# A nanobody at the edge of a cupin barrel

The binder covered a patch of β-strands and adjoining loops on a Cupin 2 conserved barrel domain-containing protein. This surface offered tryptophan and methionine side chains, several acidic groups and exposed strand backbone. The binder, a 126-residue nanobody, met it through CDR2, CDR3 and nearby framework residues.

Target sequence: MMKVEPKQFGKLNGSLYSFEEVGDTLPMHDHSEGGVHVTFILSGSFRIHGGGWEMVSKAGAFIDWEPGQFHEFIALEPNSRCLNVLKNVLPIVEPFPPGA

Starting nanobody: QVQLQESGGGLVQAGGSLRLSCAASGSISSFNSMGWYRQAPGKEREFVAGIFRDDTELYADSVKGRFTISRDNAKNTVYLQMNSLKPEDTAVYYCAVSDRSLTPGRLFKGGGLDYWGQGTQVTVSS

The predicted pose of the binder on its target:
């Protein structure tokens, strides 16, 4: 069973996801609205899908996401946990790389 | 300034194996994102496998279970072990690196990679 607990870190909001059993899943998010967040792998390990690719991420890792990227998490170990933290960032205008 | 040199390409029969190497030279303190890409004639370049500084591995669905990425930090070298090769794996293989930690989606799309190798040909005969 996957459980979600809201968390707050000063002015930053987040969610703690706890995956009790192997195979417990946070399903793929909708592409229609993307959040800007970072995911911290706190315990256990996960298989993560992003449409055309796959990775395994273990405790100690953190994953930044582009806006609108969808992803699915599948627990590979019992009692796997990850923490999503929403970024309170101002819009950033990045220049194009030179030589593109 | 980083220079990348791929090696290990060649001709192999279907079902065979090859190991590609990508050695970095030049001035770089560390790699944060590294990847292998391939381009067959008349096709767009596509992602094959990637590795982050924390050794997290990322694979295109077409190669997972057959290819393994790894690295040797002491030599600034990234490897691609390719097993169970198929004719559709025939391509020029490129390594690429960034000193930034790219998102998985950017690495998959080949965006934000600062340095690219010249490529090595892999040809898989039936």
């Amino acid at each position: 069973m996957m459980k979600v607990e809201p968390k707050q870190f000063g002015k930053l909001n987040g969610s703690l996801y706890s995956f009790e059993e192997v195979g417990d899943t946070l399903p793929m998010h909708d592409h229609s609205e993307g959040g800007v967040h970072v995911t911290f792998i706190l315990s256990g390990s996960f298989r993560i899908h992003g449409g055309g690719w796959e990775m395994v991420s273990k405790a100690g890792a953190f994953i930044d996401w582009e806006p609108g990227q969808f992803h699915e998490f599948i627990a590979l170990e019992p009692n796997s946990r990850c923490l999503n933290v929403l970024k309170n960032v101002l819009p950033i205008v990045e220049p194009f790389p030179p030589g593109a | 300034q980083v220079q990348l040199q791929e090696s290990g390409g060649g001709l192999v029969q279907a079902g065979g194996s090859l190991r590609l190497s990508c050695a970095a030279s030049g001035s770089i303190s560390s790699f944060n994102s590294m990847g292998w890409y391939r381009q067959a004639p008349g096709k767009e370049r596509e992602f094959v496998a990637g590795i982050f500084r924390d050794d997290t591995e990322l694979y295109a669905d077409s190669v997972k279970g057959r290819f393994t990425i790894s690295r040797d930090n002491a030599k600034n070298t990234v490897y691609l072990q390719m097993n169970s090769l198929k004719p559709e794996d025939t391509a020029v293989y490129y390594c690429a690196v960034s000193d930034r930690s790219l998102t998985p989606g950017r690495l998959f799309k080949g965006g934000g990679l600062d340095y690219w190798g010249q490529g090595t040909q892999v040809t898989v005969s039936s």

Every structure and effect described here was computed by comparing modelled interfaces, and none was measured. Numbering runs sequentially along each chain and follows no antibody scheme. Each mutant added one substitution to the current lead, which was initially the starting nanobody.

## The target's Gly52–Ser57 stretch

Basically, p.Tyr59Pro pushed predicted binding downward. Tyr59, in CDR2, shared a backbone hydrogen bond with target Glu54, and proline kept it, so the contacts did not explain the decline. Proline has no amide hydrogen and restricts backbone angles, which may have suited this strand pairing poorly. Tyr59 stayed.

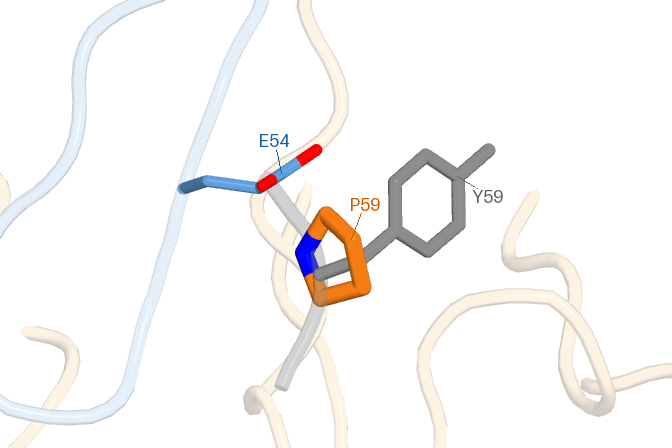
Close-up of p.Tyr59Pro beside target Glu54, with the old side chain gray, the new one orange and target residues blue. In every panel, a dashed line is a polar contact in that particular model; only those that persist from model to model count as bonds in the text.

Against the current lead, p.Leu58Met likely won on predicted binding. Both leucine and methionine at this CDR2 position rested against target Trp53 and Met55. Since the partners were unchanged, the gain may have come from fit, as an unbranched, flexible chain can adapt to an indole ring and a neighbouring methionine. This mutant became the current lead.

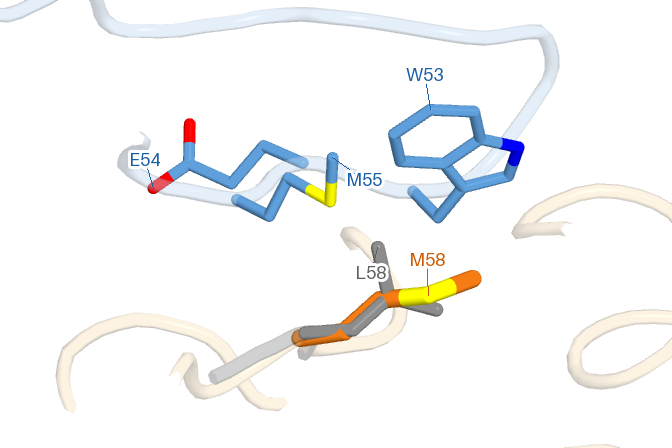
The p.Leu58Met substitution with target Trp53, Glu54 and Met55.

The p.Phe108Ile mutant was classified as reducing predicted affinity. Phe108, in CDR3, lay against target Gly52 and Trp53, whereas isoleucine reached only Trp53. New contacts elsewhere, from binder Asp54 to target Ala61 and binder Glu57 to the backbone of target Val56, did not compensate. A flat ring probably covered the glycine better than a branched chain could, and Phe108 was kept.

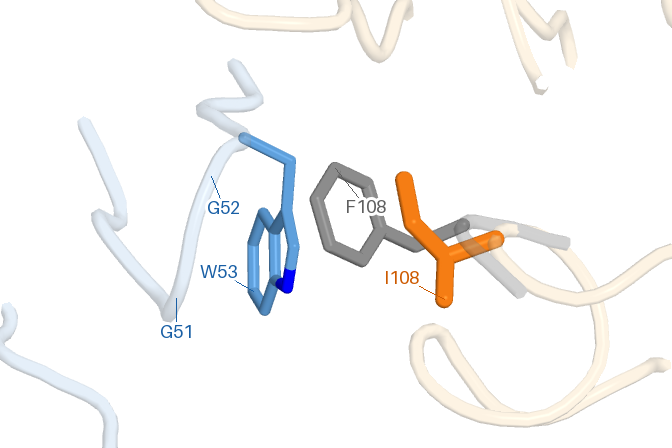
The p.Phe108Ile substitution with target Gly51, Gly52 and Trp53.

Applied to the current lead, p.Thr56Ser yielded a tighter binder in the prediction. Threonine at this CDR2 position touched target Met55. Serine kept that contact and also met target Ser57, forming a hydrogen bond with it. Elsewhere, binder Phe52 gained contact with target Met55, binder Asp54 with target Ala61, and binder Glu57 a backbone hydrogen bond with target Val56. Removing a methyl group may have let the loop settle closer. Ser56 joined Met58 in the current lead.

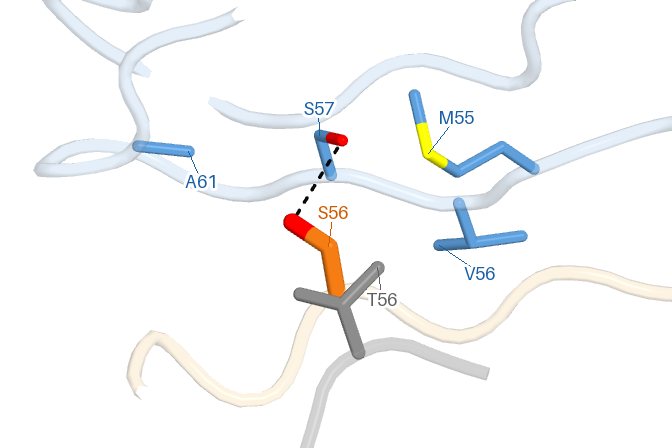
The p.Thr56Ser substitution with target Met55, Val56, Ser57 and Ala61.

## Around the rim

Benchmarked against the current lead, the p.Asp99Leu mutant ranked about equally for predicted binding. Neither aspartate nor leucine at this CDR3 position touched the target consistently, which probably explained why trading a charge for a hydrophobic group mattered so little. It was not carried forward.

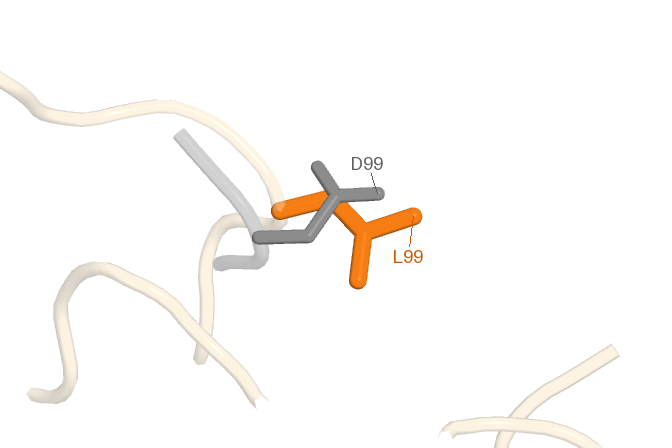
Close-up of p.Asp99Leu, with no target residue near enough to be drawn.

In essence, p.Asp54Tyr moved predicted binding nowhere. Binder Asp54, in CDR2, touched target Ala61, and the larger tyrosine reached target Phe62 as well. Meanwhile, binder Thr103 lost its hydrogen bond to target Glu66. The two changes may have offset each other, or both may have been minor. Asp54 remained.

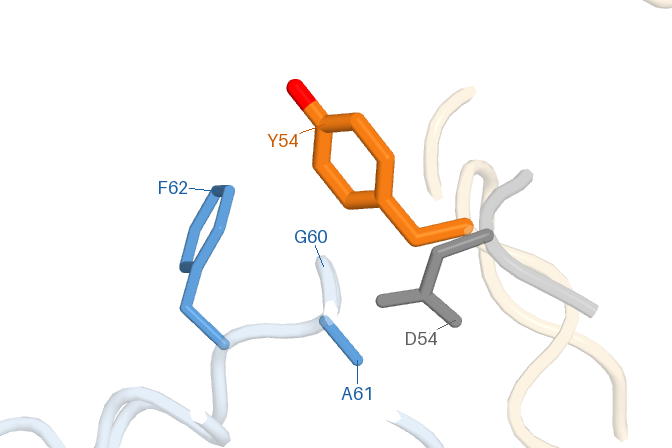
The p.Asp54Tyr substitution with target Gly60, Ala61 and Phe62.

Set against the current lead, p.Arg106Leu likely tied on modelled binding. Arg106, in CDR3, leaned on target Glu66, which leucine only grazed. Despite their opposite charges, the arginine and glutamate had shown no salt bridge, so there may have been little to lose. The substitution was set aside.

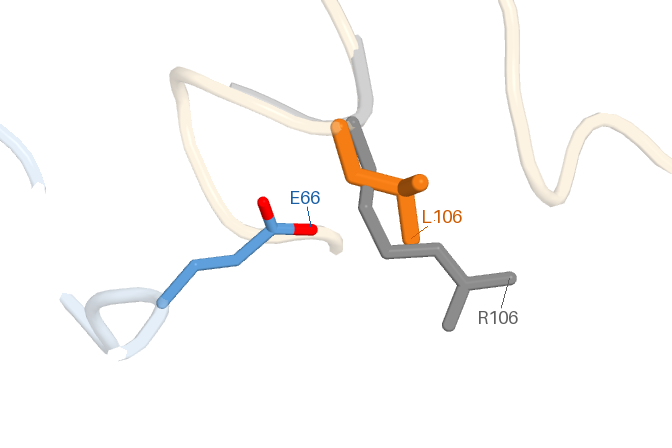
The p.Arg106Leu substitution beside target Glu66.

The predicted classification for p.Glu57Asp was affinity-neutral. Binder Glu57, in CDR2, met target Val56 through a hydrogen bond between backbones, and aspartate did the same. Shortening the side chain apparently left that pairing undisturbed. The current lead kept its glutamate.

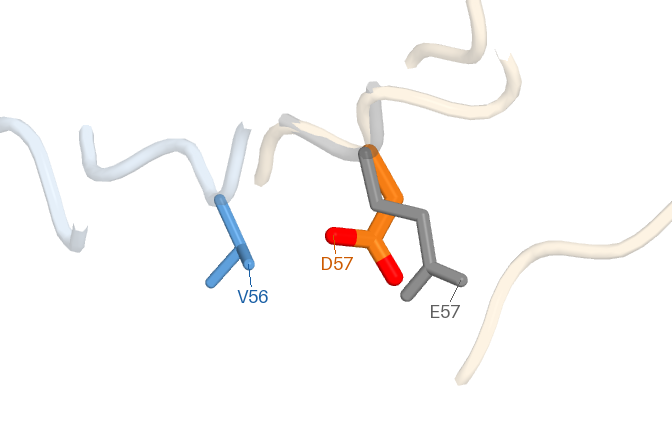
The p.Glu57Asp substitution beside target Val56.

## Trp53 and its surroundings on the target

Introducing p.Phe108Tyr gave a binder predicted to be equivalent to the current lead. Like phenylalanine, tyrosine covered both target Gly52 and Trp53, and its hydroxyl found no new partner. Taken with the isoleucine mutant, this suggested that the aromatic ring was the useful feature. Phe108 was retained.

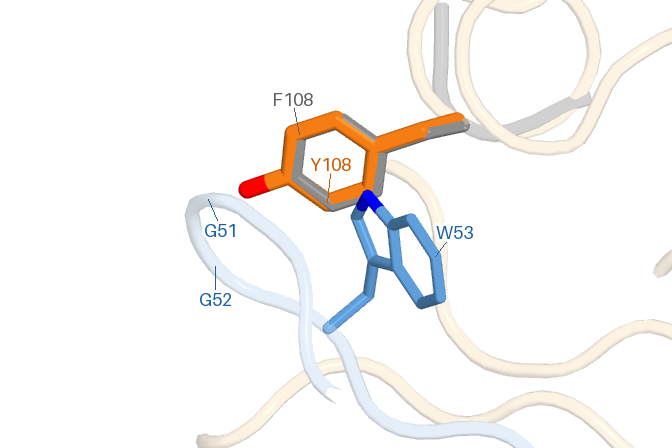
The p.Phe108Tyr substitution with target Gly51, Gly52 and Trp53.

Compared with the current lead, the p.Pro104Leu mutant ranked lower for predicted binding. Pro104, in CDR3, nestled among target Trp53, Met55, Ile63 and Trp65. Leucine kept these partners and added a backbone hydrogen bond with target Asp64, but binder Ser56 lost contact with target Met55. The longer side chain may have crowded the site, or the loop may have needed proline's rigidity. Pro104 stayed.

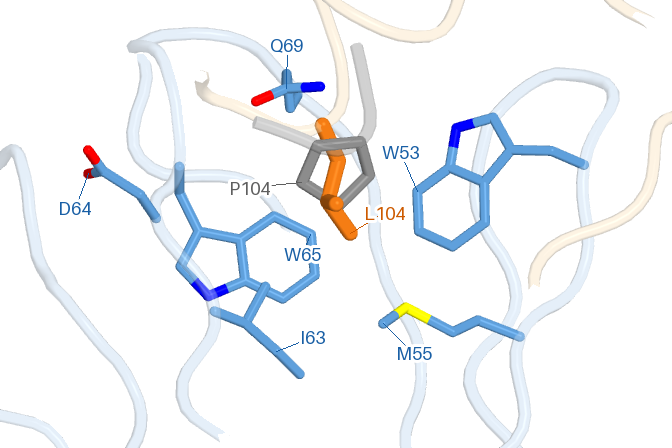
The p.Pro104Leu substitution with target Trp53, Met55, Ile63, Asp64, Trp65 and Gln69.

Basically, p.Asp54Gln left predicted binding where it was. Glutamine extended this CDR2 position's reach from target Ala61 to Phe62, as tyrosine had, this time with no loss elsewhere. The extra contact therefore seemed to be worth little, and the mutant was not adopted.

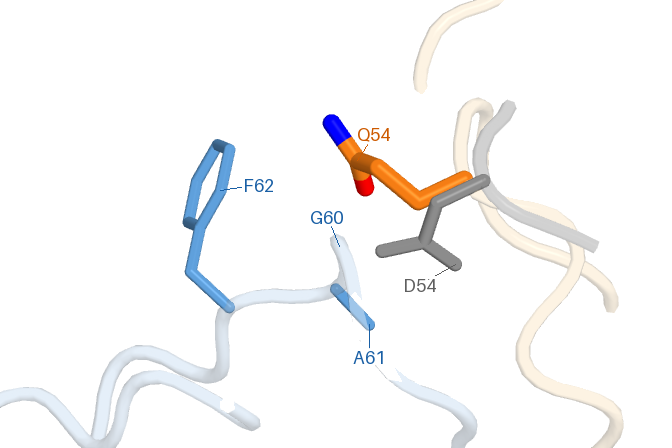
The p.Asp54Gln substitution with target Gly60, Ala61 and Phe62.

Against the current lead, p.Pro104Phe lost by a wide margin on predicted binding. Phenylalanine touched the same hydrophobic residues as proline, plus target Gln69. However, binder Ser56 came away from target Met55, and binder Thr103 from target Trp65. The decline was greater than with leucine, consistent with a bulky group wedging its neighbours off the surface. Proline was again kept.

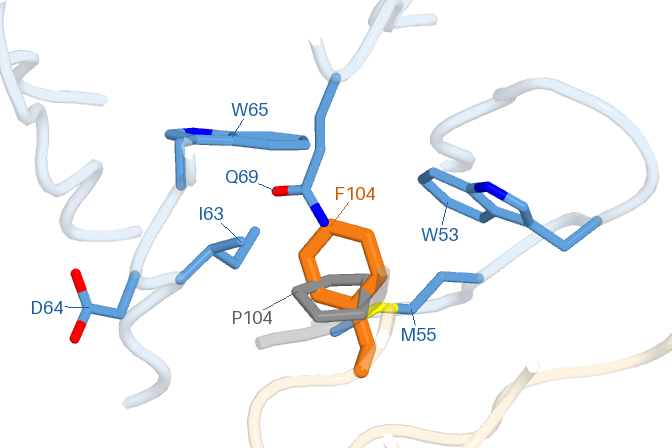
The p.Pro104Phe substitution with target Trp53, Met55, Ile63, Asp64, Trp65 and Gln69.

The p.Gly105Asn mutant fell in the neutral class for predicted affinity. Gly105, in CDR3, only brushed target Gln69, while asparagine rested against it and formed hydrogen bonds to both Gln69 and Trp53 of the target. The contacts did not explain the tie, although new hydrogen bonds often just replace those made with water. Gly105 remained.

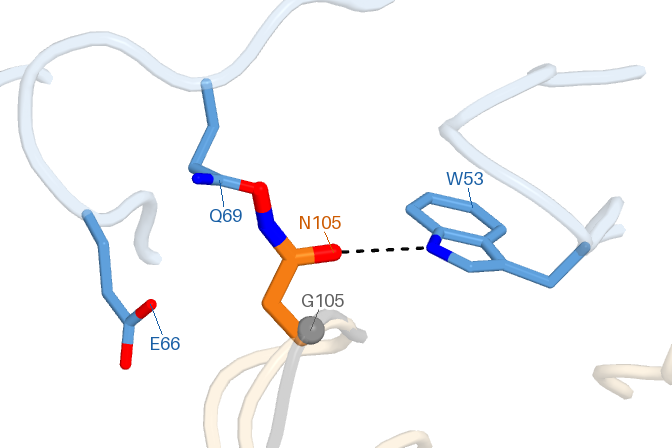
The p.Gly105Asn substitution with target Trp53, Glu66 and Gln69.

## CDR2 along the target strand

Applied to the current lead, p.Tyr59His yielded a binder of equivalent predicted strength. Histidine preserved the backbone hydrogen bond that tyrosine made with target Glu54. The position thus accepted a smaller, more polar ring, supporting the idea that proline's penalty arose in the backbone. Tyr59 was left in place.

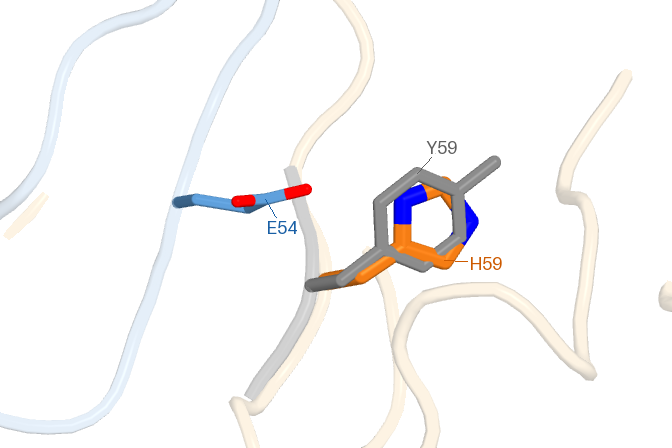
The p.Tyr59His substitution beside target Glu54.

Benchmarked against the current lead, the p.Ser56Asn mutant ranked lower for computed binding. Asparagine still touched target Met55 and Ser57 and hydrogen-bonded to the latter. Elsewhere, the backbone bond from binder Glu57 to target Val56 disappeared, as did the hydrogen bond from binder Thr103 to target Glu66. With both threonine and asparagine trailing serine, space here appeared limited. Ser56 stayed.

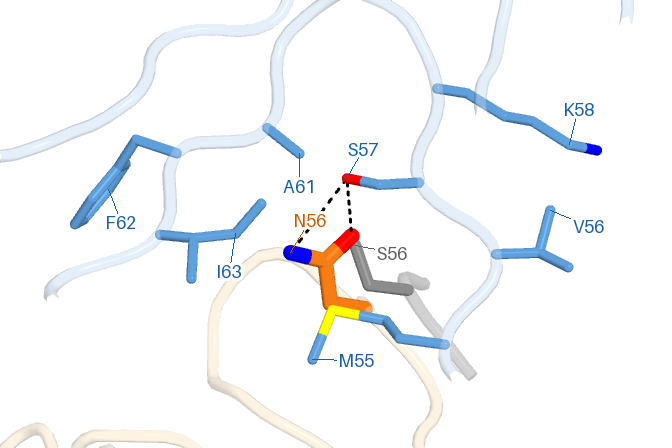
The p.Ser56Asn substitution with nearby target residues, including Met55, Val56, Ser57 and Ala61.

In short, p.Met58His drove predicted binding sharply downward. Methionine had lain against target Trp53 and Met55, but the histidine mutant could not be placed on the target with confidence, so its contacts were unknown. A rigid, polar ring was plausibly a poor match for a patch that had accepted leucine and favored methionine. Met58 was retained.

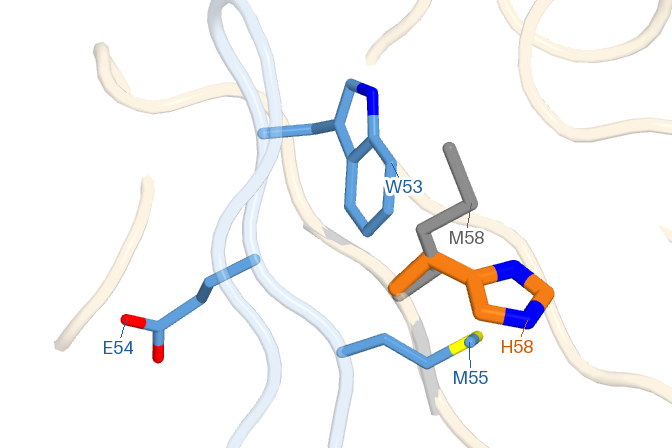
The p.Met58His mutant laid onto the earlier design's pose, with target Trp53, Glu54 and Met55.

Measured against the current lead in the model, p.Glu57Asn likely tied on predicted binding. Asparagine removed the negative charge and maintained the backbone hydrogen bond with target Val56. The charge therefore seemed dispensable, but removing it offered no reason to change the current lead.

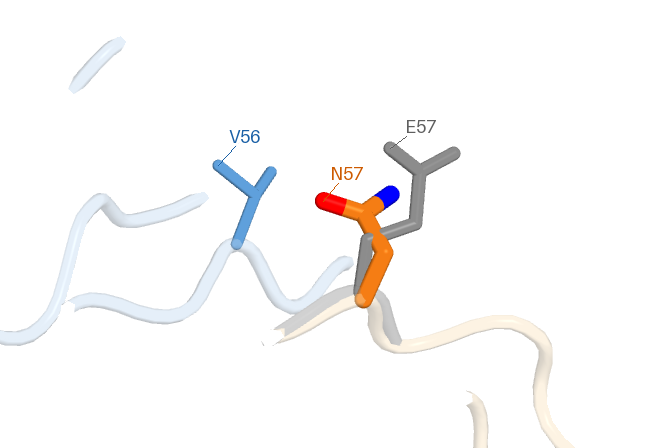
The p.Glu57Asn substitution beside target Val56.

## Polar contacts at the target's Glu66 and Val56

For p.Thr103Asn, the predicted classification was affinity-neutral. Thr103, in CDR3, lay against target Asp64, Trp65 and Glu66, with a hydrogen bond to Glu66. Asparagine kept that bond and added one to target Gln69, but packed only against Asp64. The polar gain may have balanced the lost packing. Thr103 remained.

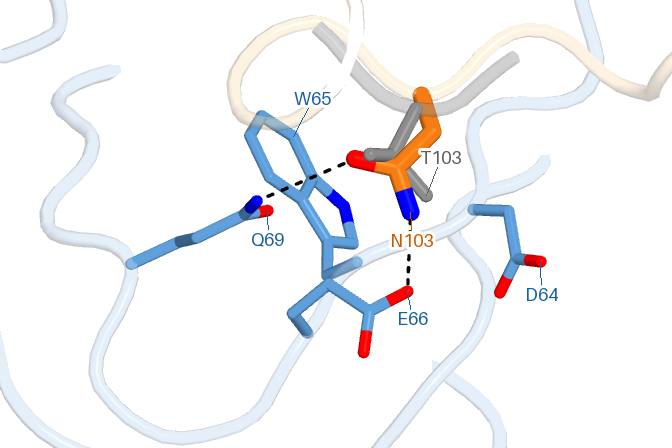
The p.Thr103Asn substitution with target Asp64, Trp65, Glu66 and Gln69.

Introducing p.Glu57Lys produced a binder expected to match the current lead. The backbone hydrogen bond with target Val56 survived even this reversal of charge. Acidic, neutral and basic residues had now fared alike, suggesting that the position contributed mainly through its backbone. Glu57 was kept.

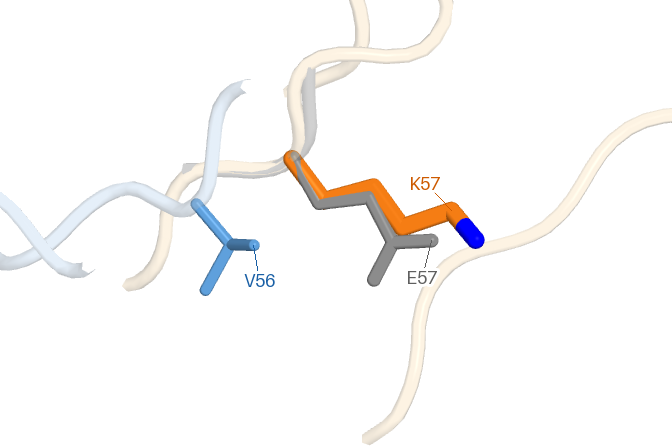
The p.Glu57Lys substitution beside target Val56.

## What the target wants from a binder

The best design carried p.Leu58Met and p.Thr56Ser. It was predicted to bind better than the starting nanobody, and its interface was modelled with confidence.

Final nanobody: QVQLQESGGGLVQAGGSLRLSCAASGSISSFNSMGWYRQAPGKEREFVAGIFRDDSEMYADSVKGRFTISRDNAKNTVYLQMNSLKPEDTAVYYCAVSDRSLTPGRLFKGGGLDYWGQGTQVTVSS

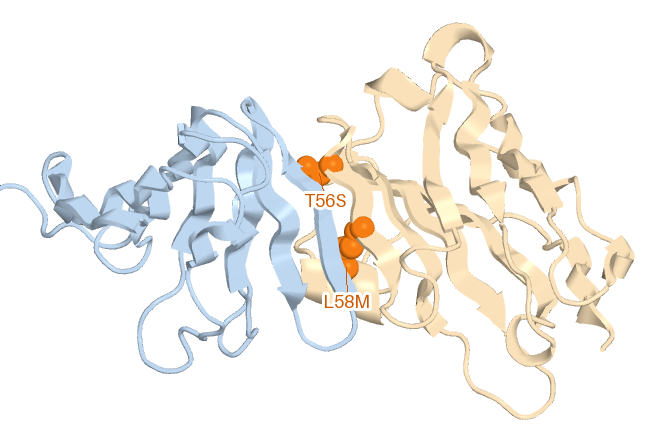
The whole final complex, with the target pale blue, the binder pale orange and side chains that differ from the start shown as orange spheres.

The predictions favored closely fitted side chains around target Trp53 and Met55. On the binder, this meant flexible, hydrophobic methionine at 58, compact proline at 104, an aromatic ring at 108 and a small serine at 56, within hydrogen-bonding reach of target Ser57.

Backbone hydrogen bonds from binder positions 57, 59 and 61 to target Val56, Glu54 and Gly52 held the strand edge. Framework Lys64 added a salt bridge to target Glu54, though neither it nor binder Asp61 was varied. Binder positions 54, 57, 99, 103, 105 and 106 tolerated the substitutions tried, and extra contacts there brought no predicted gain.

The predictions argued against proline at binder position 59, isoleucine at 108, residues larger than serine at 56 and leucine at 104, and most strongly against phenylalanine at 104 and histidine at 58. Overall, they favored a snug fit on the hydrophobic patch with the strand pairing intact.